How does a small protein hold on to a greasy stretch of helix bordered by charges? That was the problem posed by acyl carrier protein from Enterobacteriaceae, where leucines and valines lay among acidic residues and lysines. A binder had to cover the hydrocarbon while accommodating its polar neighbours.

The target: MSVDDVKKSVFEILSEAKDIEISAINDDLLIEQLELDSLDLVEVVVMAKKKFGVTIVAEDFKDCVTVGHLCDIISKKKV

The starting minibinder, 82 residues long: SSPAEELEEFLESVEQILEMYGLNPEVVLRVIELLLRNLGEDEESRRIIRRFAERLAEKMRERGIPGVEEYERKVRRLFADD

In silico complex, binder last:
């Protein structure tokens, strides 16, 4: 599981969920600026389970401030 | 652990995420649809997701959240062929 594959998958979900260009998404973008709701987060968590075999729990989000942090949660599971 | 046990543990995580935002029947319904589309590949998985949807309905009803009856009708429709 590569970091680039995780970023691609996360960026695609966020782009579609918020109807923004993928080019507008980067690691430093704040989660709160995207106004993500619970459906958006569950979509990421379901993708992580299905595509990468990774189980994310709610506790994993406690320090998740940026899109980069969201990708790191997935990338650091099951190395 | 078995695939069924893993799905149930995963759904507990999904429930925790939903609780972070407060349970909203329309959002919960969309989450149930997402789960079925991505993880409801066989009858056992569908039954597990159905029980999860019903458990969330019970929680929302106990908390006096409006819209649970409509949610329950739509959930029954999603599983009508089971």
């Amino acid at each position: 599981m590569s970091v680039d594959d995780v970023k691609k998958s996360v960026f695609e979900i966020l782009s579609e969920a918020k109807d923004i260009e993928i080019s507008a998404i980067n690691d430093d973008l704040l989660i709160e600026q995207l106004e993500l709701d619970s459906l958006d987060l569950v979509e990421v968590v379901v993708m992580a389970k299905k595509k990468f075999g990774v189980t994310i729990v709610a506790e994993d989000f406690k320090d998740c401030v940026t899109v980069g942090h969201l990708c790191d949660i997935i990338s650091k599971k099951k190395v | 652990s078995s695939p069924a046990e893993e799905l149930e543990e995963f759904l507990e995580s999904v429930e925790q995420i939903l609780e972070m935002y407060g349970l909203n029947p329309e959002v919960v319904l969309r989450v149930i649809e997402l789960l079925l589309r991505n993880l409801g590949e066989d009858e056992e998985s569908r039954r597990i997701i159905r029980r999860f949807a019903e458990r969330l309905a019970e929680k929302m009803r106990e908390r006096g959240i409006p819209g649970v009856e409509e949610y329950e009708r739509k959930v029954r429709r999603l599983f009508a062929d089971d």

Every structure and binding effect here was computed rather than measured, so any of them may be mistaken.

At the outset, the binder's first helix laid F10, V14, I17 and Y21 along the target, from K49 at one end to D37 at the other. Its second helix added R30, V31, L34 and N38. Each variant was built on the best design so far, which we will call the parent. Changes always came in groups, so explanations for any single one are inferences.

## Variant 1

F10→N/V31→L/N38→I was predicted to impair binding. The phenylalanine had covered target V45, V46 and K49, whereas asparagine reached only the lysine, probably leaving a hydrophobic patch poorly covered. L31 kept the old valine's partners, and I38 still met target V46.

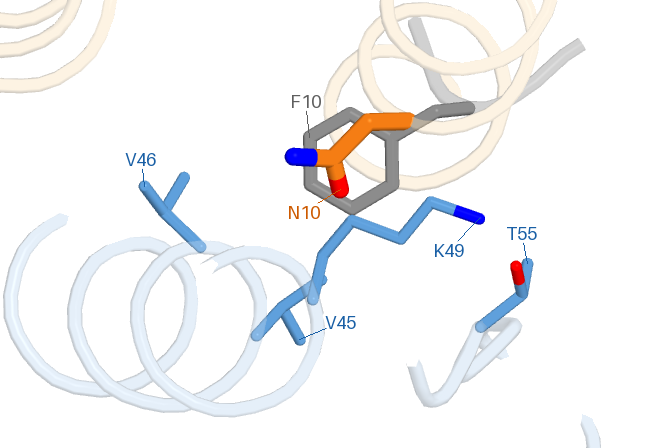
F10→N beside target V45, V46 and K49, with the old side chain gray, the new one orange and the target's residues blue. In every panel, a dashed line is a polar contact in that particular model; only those that persist from model to model count as bonds in the text.

## Variant 2

E6→R/V27→I/L34→Y/L35→I came out behind in the prediction. Leucine 34 had rested on target V42 and E43; the bulkier tyrosine met E43 and V46 instead. Although I35 picked up V42, binder I17 lost it, suggesting a disturbed fit around that valine. R6 found no steady partner.

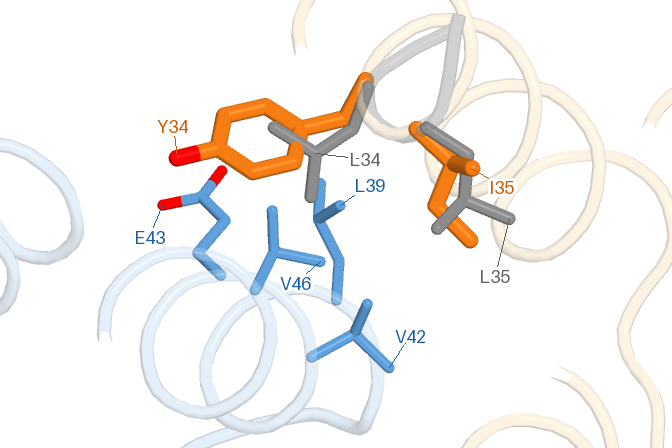
L34→Y and L35→I with target V42, E43 and V46.

## Variant 3

S13→F/V27→W/N38→W was inferior by the score. The serine had touched only target V57, while phenylalanine spread across I56, V57, A58 and F61. But binder I17 lost target V45 and A58, so the ring may have displaced existing packing. W27 also brought a large, mostly nonpolar surface against the target's acidic D37.

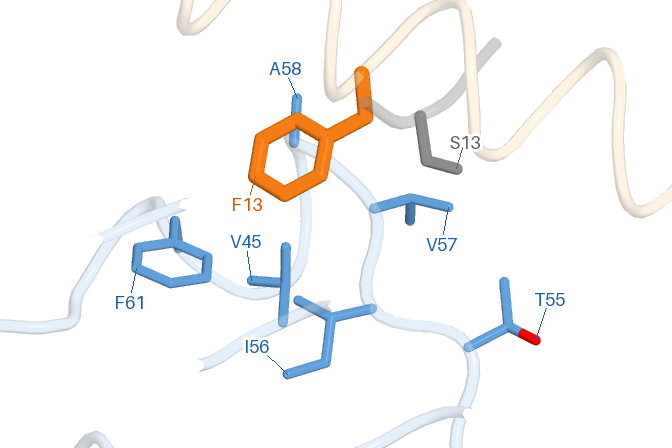
S13→F with target I56, V57, A58 and F61.

## Variant 4

F10→L/Q16→G/Y21→F was predicted to be neutral, and the parent stayed. Leucine held target V45 and K49 but let go of V46. F21 retained the tyrosine's partners and added target L36, so the hydroxyl seemed dispensable. Glycine at 16 gave up only a glancing contact with target A58.

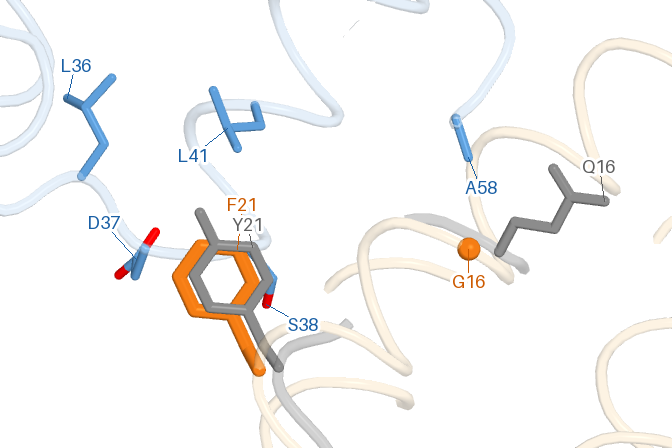
Y21→F and Q16→G with target L36, D37, S38, L41 and A58.

## Variant 5

For S13→W/Y21→A/V31→I, the prediction was strongly deleterious. Alanine lost all the tyrosine's contacts with target D37, S38 and L41, and the whole pose shifted. W13 now lay on target L41 and V42, while binder I17 lost L41, V45 and A58. Removing one ring and inserting another elsewhere apparently rearranged the interface.

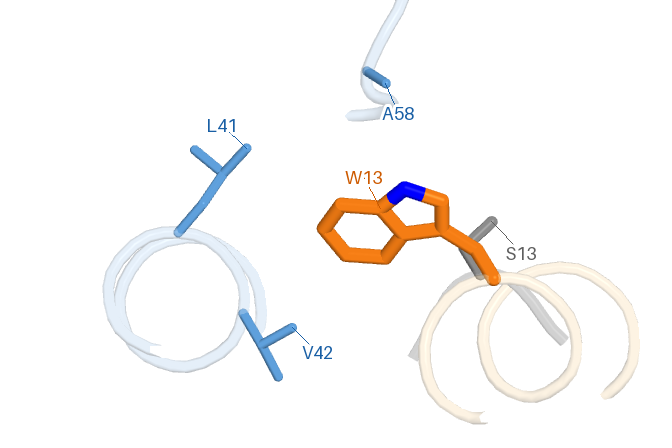
S13→W with target L41, V42 and A58, the old binder laid onto the new pose.

## Variant 6

F10→L/A57→E/I65→M came out level with the parent in the prediction and was not kept. Binder positions 57 and 65 had no steady target contact before or after. Leucine again released target V46, and a salt bridge formed between binder E6 and target K49. Position 10 seemed not to require an aromatic ring.

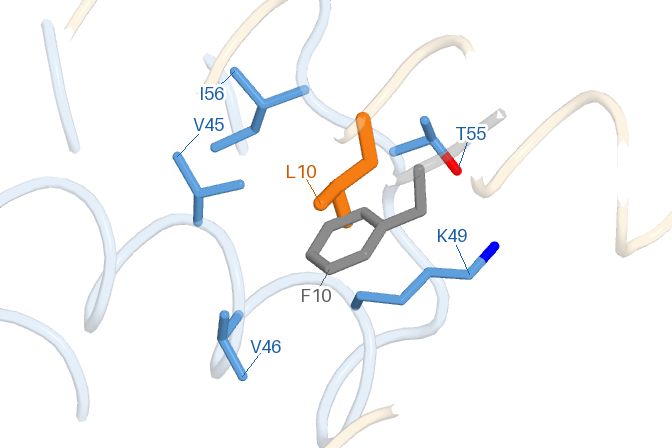
F10→L with target V45, V46 and K49.

## Variant 7

The prediction put Q16→N/V31→L/L34→V behind the parent. Shortening residue 34 exchanged target V42 and E43 for V46, while L31 lost target L39. Binder V14 and I17 also came away from V42. That valine had been surrounded by nonpolar side chains, and loosening their hold was plausibly costly.

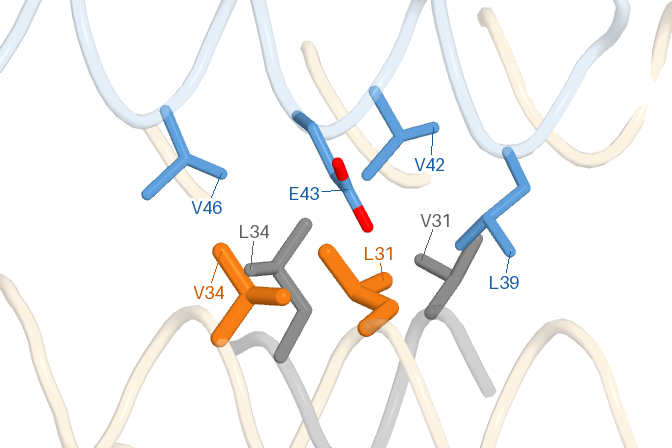
L34→V and V31→L with target L39, V42, E43 and V46.

## Variant 8

S13→A/V14→A/L34→A/N38→L was predicted to impair binding severely. The complex could not be placed reliably, so we have no new contacts to read. In the parent, V14 and L34 had both covered target V42, and two alanines presumably offered too little hydrocarbon to replace them.

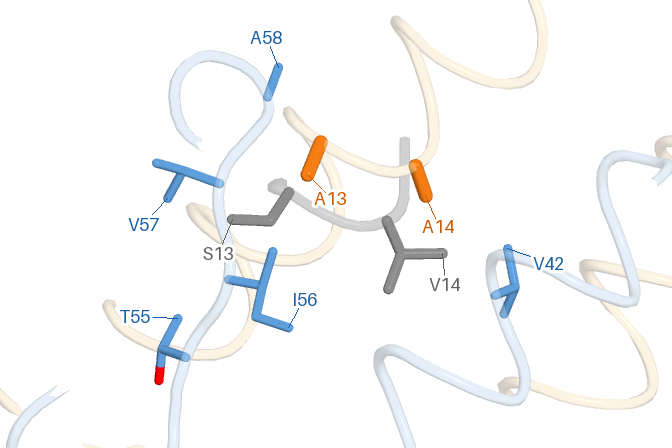
S13→A and V14→A with target V42, I56 and V57.

## Variant 9

E6→Q/F10→L/L39→M was superior by the score and became the parent. Leucine lay on target V45 and K49, and M39 reached target V46, which binder L39 had not. Q6 only grazed target K49, but binder E9 now formed a salt bridge with it and a hydrogen bond to target T55.

The two earlier variants with F10→L had been neutral, so the gain probably depended on its companions. Removing the charge at 6 may have left the lysine to pair with E9.

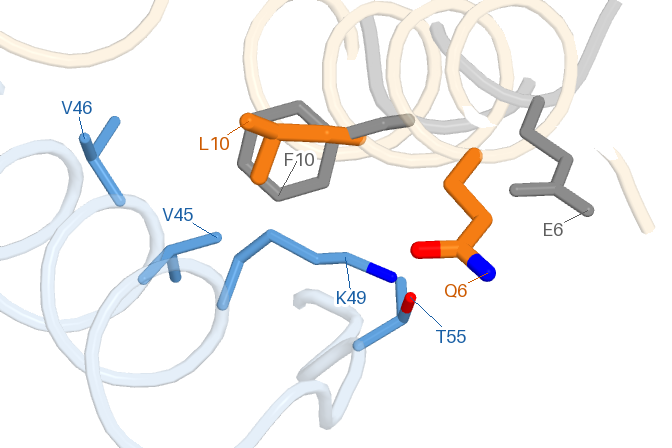
F10→L and E6→Q with target V45, K49 and T55.

## Variant 10

Q6→Y/S13→N/I17→V/Y21→L fell far behind in the prediction, and no dependable pose emerged. In the parent, S13 and Y21 had hydrogen-bonded to the target backbone at I56 and L36, while I17 covered S38, L41, V42 and V45. Altering all three together may have removed too much of the first helix's support.

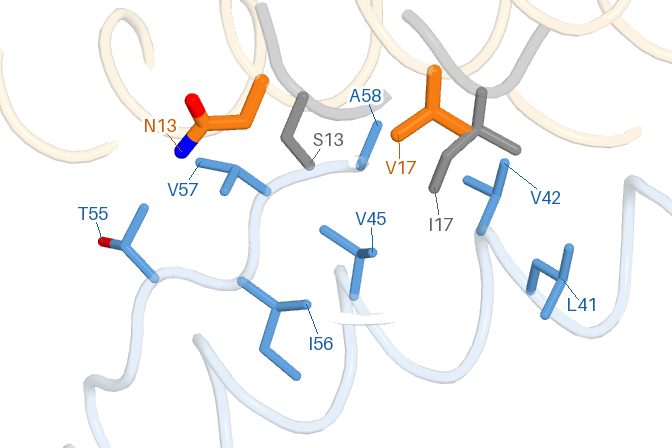
I17→V and S13→N with target L41, V42, V45 and I56.

## Variant 11

M20→K/Y21→D/R30→I was predicted to be deleterious. Of the tyrosine's partners, aspartate kept only target S38. It could not cover target L41, and its charge was probably unwelcome near D37. K20 made no steady contact, I30 stayed on target L39, and binder E9 lost its polar links to K49 and T55.

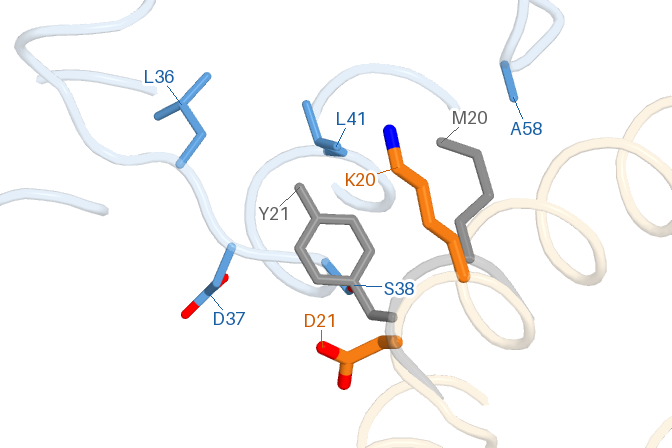
Y21→D and M20→K with target D37, S38, L41 and A58.

## Variant 12

By the score, E9→K/Y21→I/V31→I/N38→F was greatly inferior. The binding geometry was left uncertain, but consider what the parent had offered. Its E9 had paired with target K49, where a lysine would be expected to repel. The ring at 21 was gone too, as was the hydrogen bond from N38 to target K50.

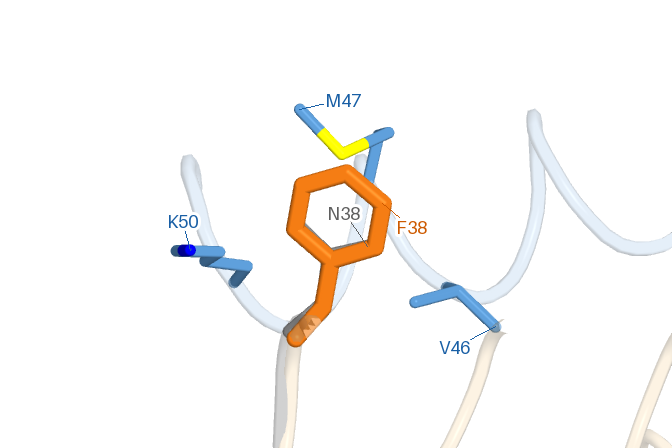
N38→F with target V46, M47 and K50.

## Variant 13

M20→T/N24→T/V27→I/N38→V was predicted to improve binding, and all four changes were carried forward. Valine gave up the asparagine's hydrogen bond to target K50 but added M47 to its packing against V46 and K50. A compact nonpolar group seemed to suit that spot, where larger ones had appeared only in losing variants.

I27 reached target L39, while T20 and T24 contributed little directly. Elsewhere, binder I17 gained target F61, L18 gained V42, and the G22 backbone hydrogen-bonded to S38.

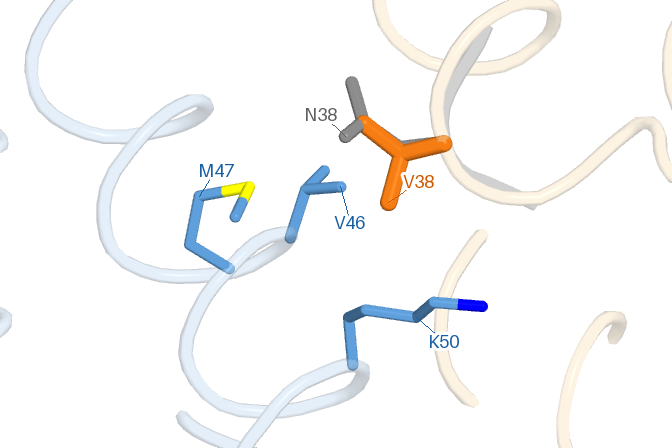
N38→V with target V46, M47 and K50.

## Variant 14

A large impairment of binding was predicted for Q6→W/L10→V/Q16→M/R30→I. Leucine 10 had by now been covering target V45, V46 and K49; valine, apparently too short, reached only the lysine. W6 leaned on that same lysine without replacing the lost valine contacts. M16 and binder I17 both left target A58.

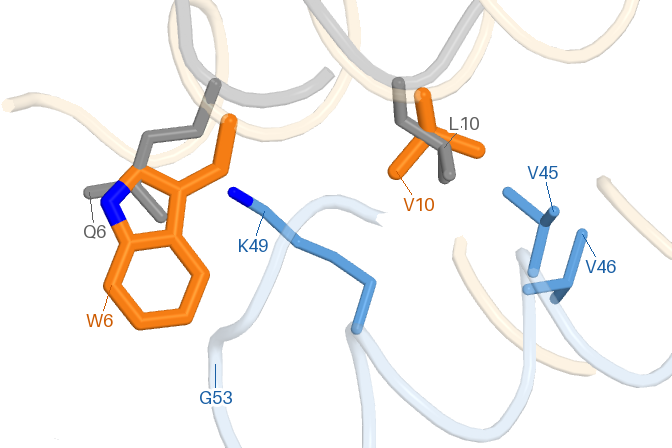
L10→V and Q6→W with target V45, V46 and K49.

## Variant 15

Q16→G/Y21→F/I65→M came out ahead in the prediction and became the parent. F21 kept target S38, L41 and F61 and added A58, which binder T20 also reached as G16 largely withdrew. M65 stayed out of the interface.

Q16→G and Y21→F had both been in neutral variant 4, so why the difference? The tyrosine had since lost its contacts with target L36 and D37 and met F61, a more nonpolar setting that perhaps favored phenylalanine.

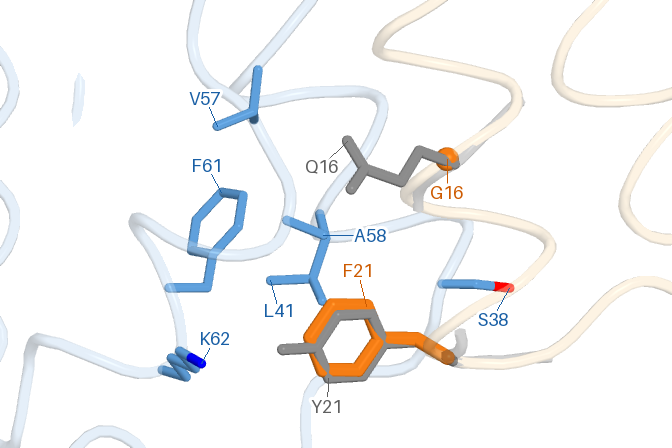
Y21→F and Q16→G with target S38, L41, A58 and F61.

## Variant 16

The predicted effect of L10→I/V31→T/E41→A was deleterious. Isoleucine lost target V46, and the polar threonine only brushed V42, on which valine had rested. Alanine removed the salt bridge from binder E41 to target K50. Any of these losses could have contributed.

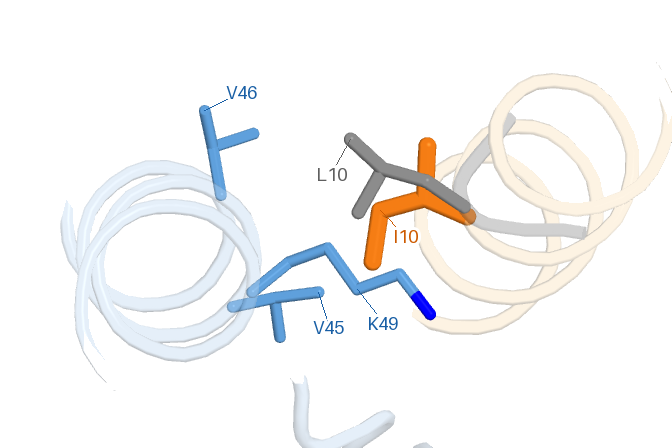
L10→I with target V45, V46 and K49.

## Variant 17

E9→L/G22→L/L35→F proved far inferior by the score. Leucine could supply neither the glutamate's salt bridge to target K49 nor its hydrogen bond to T55. Nearby, binder L10 lost target V45 and V46, and S13 lost its bond to I56. L22 preserved the backbone bond to target S38 and F35 settled on V46, so the trouble seemed to lie around position 9.

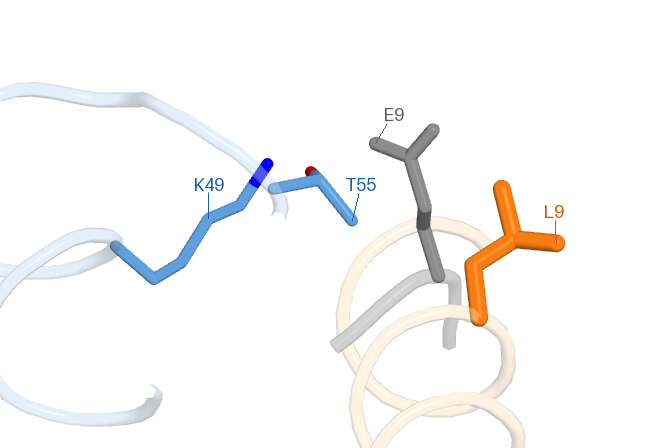
E9→L with target K49 and T55.

## Variant 18

L10→I/I17→L/V38→T was predicted to be highly deleterious. I10 kept only target K49, L17 lost V45 and A58 while gaining S38, and T38 retained just a backbone hydrogen bond to K50. None of the three now covered target V45 or V46. Even these similarly sized replacements seemed to have the wrong shape or polarity.

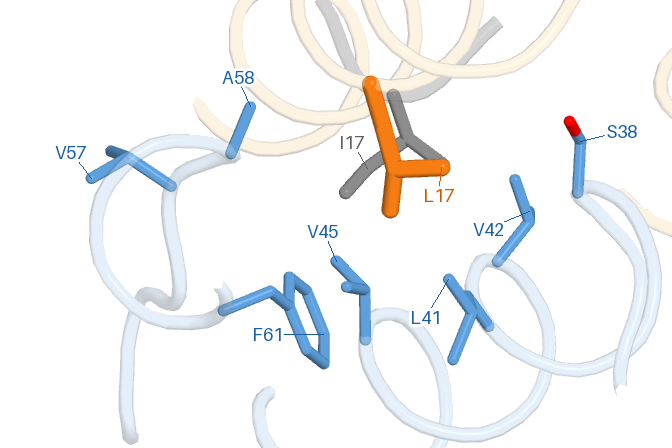
I17→L with target L41, V42, V45, A58 and F61.

## What the target asked of a binder

The best design was variant 15, which also carried the changes from variants 9 and 13. It was far superior to the start by the score, with a confidently predicted interface.

Its sequence: SSPAEQLEELLESVEGILETFGLTPEIVLRVIELLLRVMGEDEESRRIIRRFAERLAEKMRERGMPGVEEYERKVRRLFADD

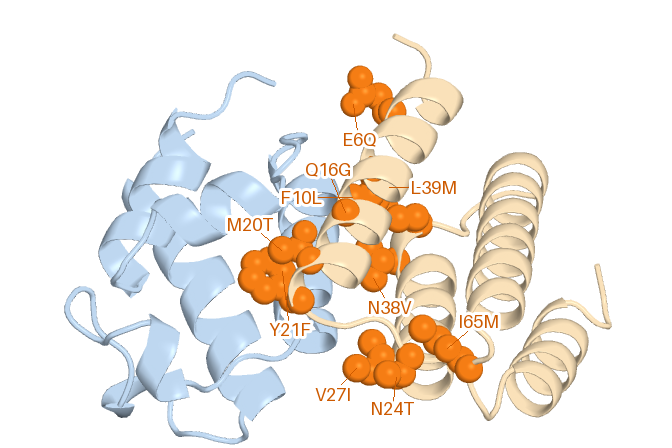
The final complex, with the target pale blue, the binder pale orange and side chains that differ from the start as orange spheres.

The predictions favored a closely fitted nonpolar centre. On the binder's first helix, that meant leucine at 10 over target V45 and V46, isoleucine at 17 among L41, V42, V45, A58 and F61, and an aromatic ring at 21, finally phenylalanine. Binder V14, L18, V31 and L34 surrounded target V42, I27 met L39, and a compact valine at 38 covered V46 and M47.

At the rim, they favored polar partners: binder E9 for target K49 and T55, Q6 for K49, E41 for K50, and a small serine at 13 for the backbone of I56.

What they disfavored, always within groups of changes, was bulk at 13, loss of the acid at 9 or the ring at 21, a polar or beta-branched residue at 10, and reshaping of 17, 31 or 34. The designs that led in the predictions fitted hydrocarbon to the target's valines and kept acids beside its lysines.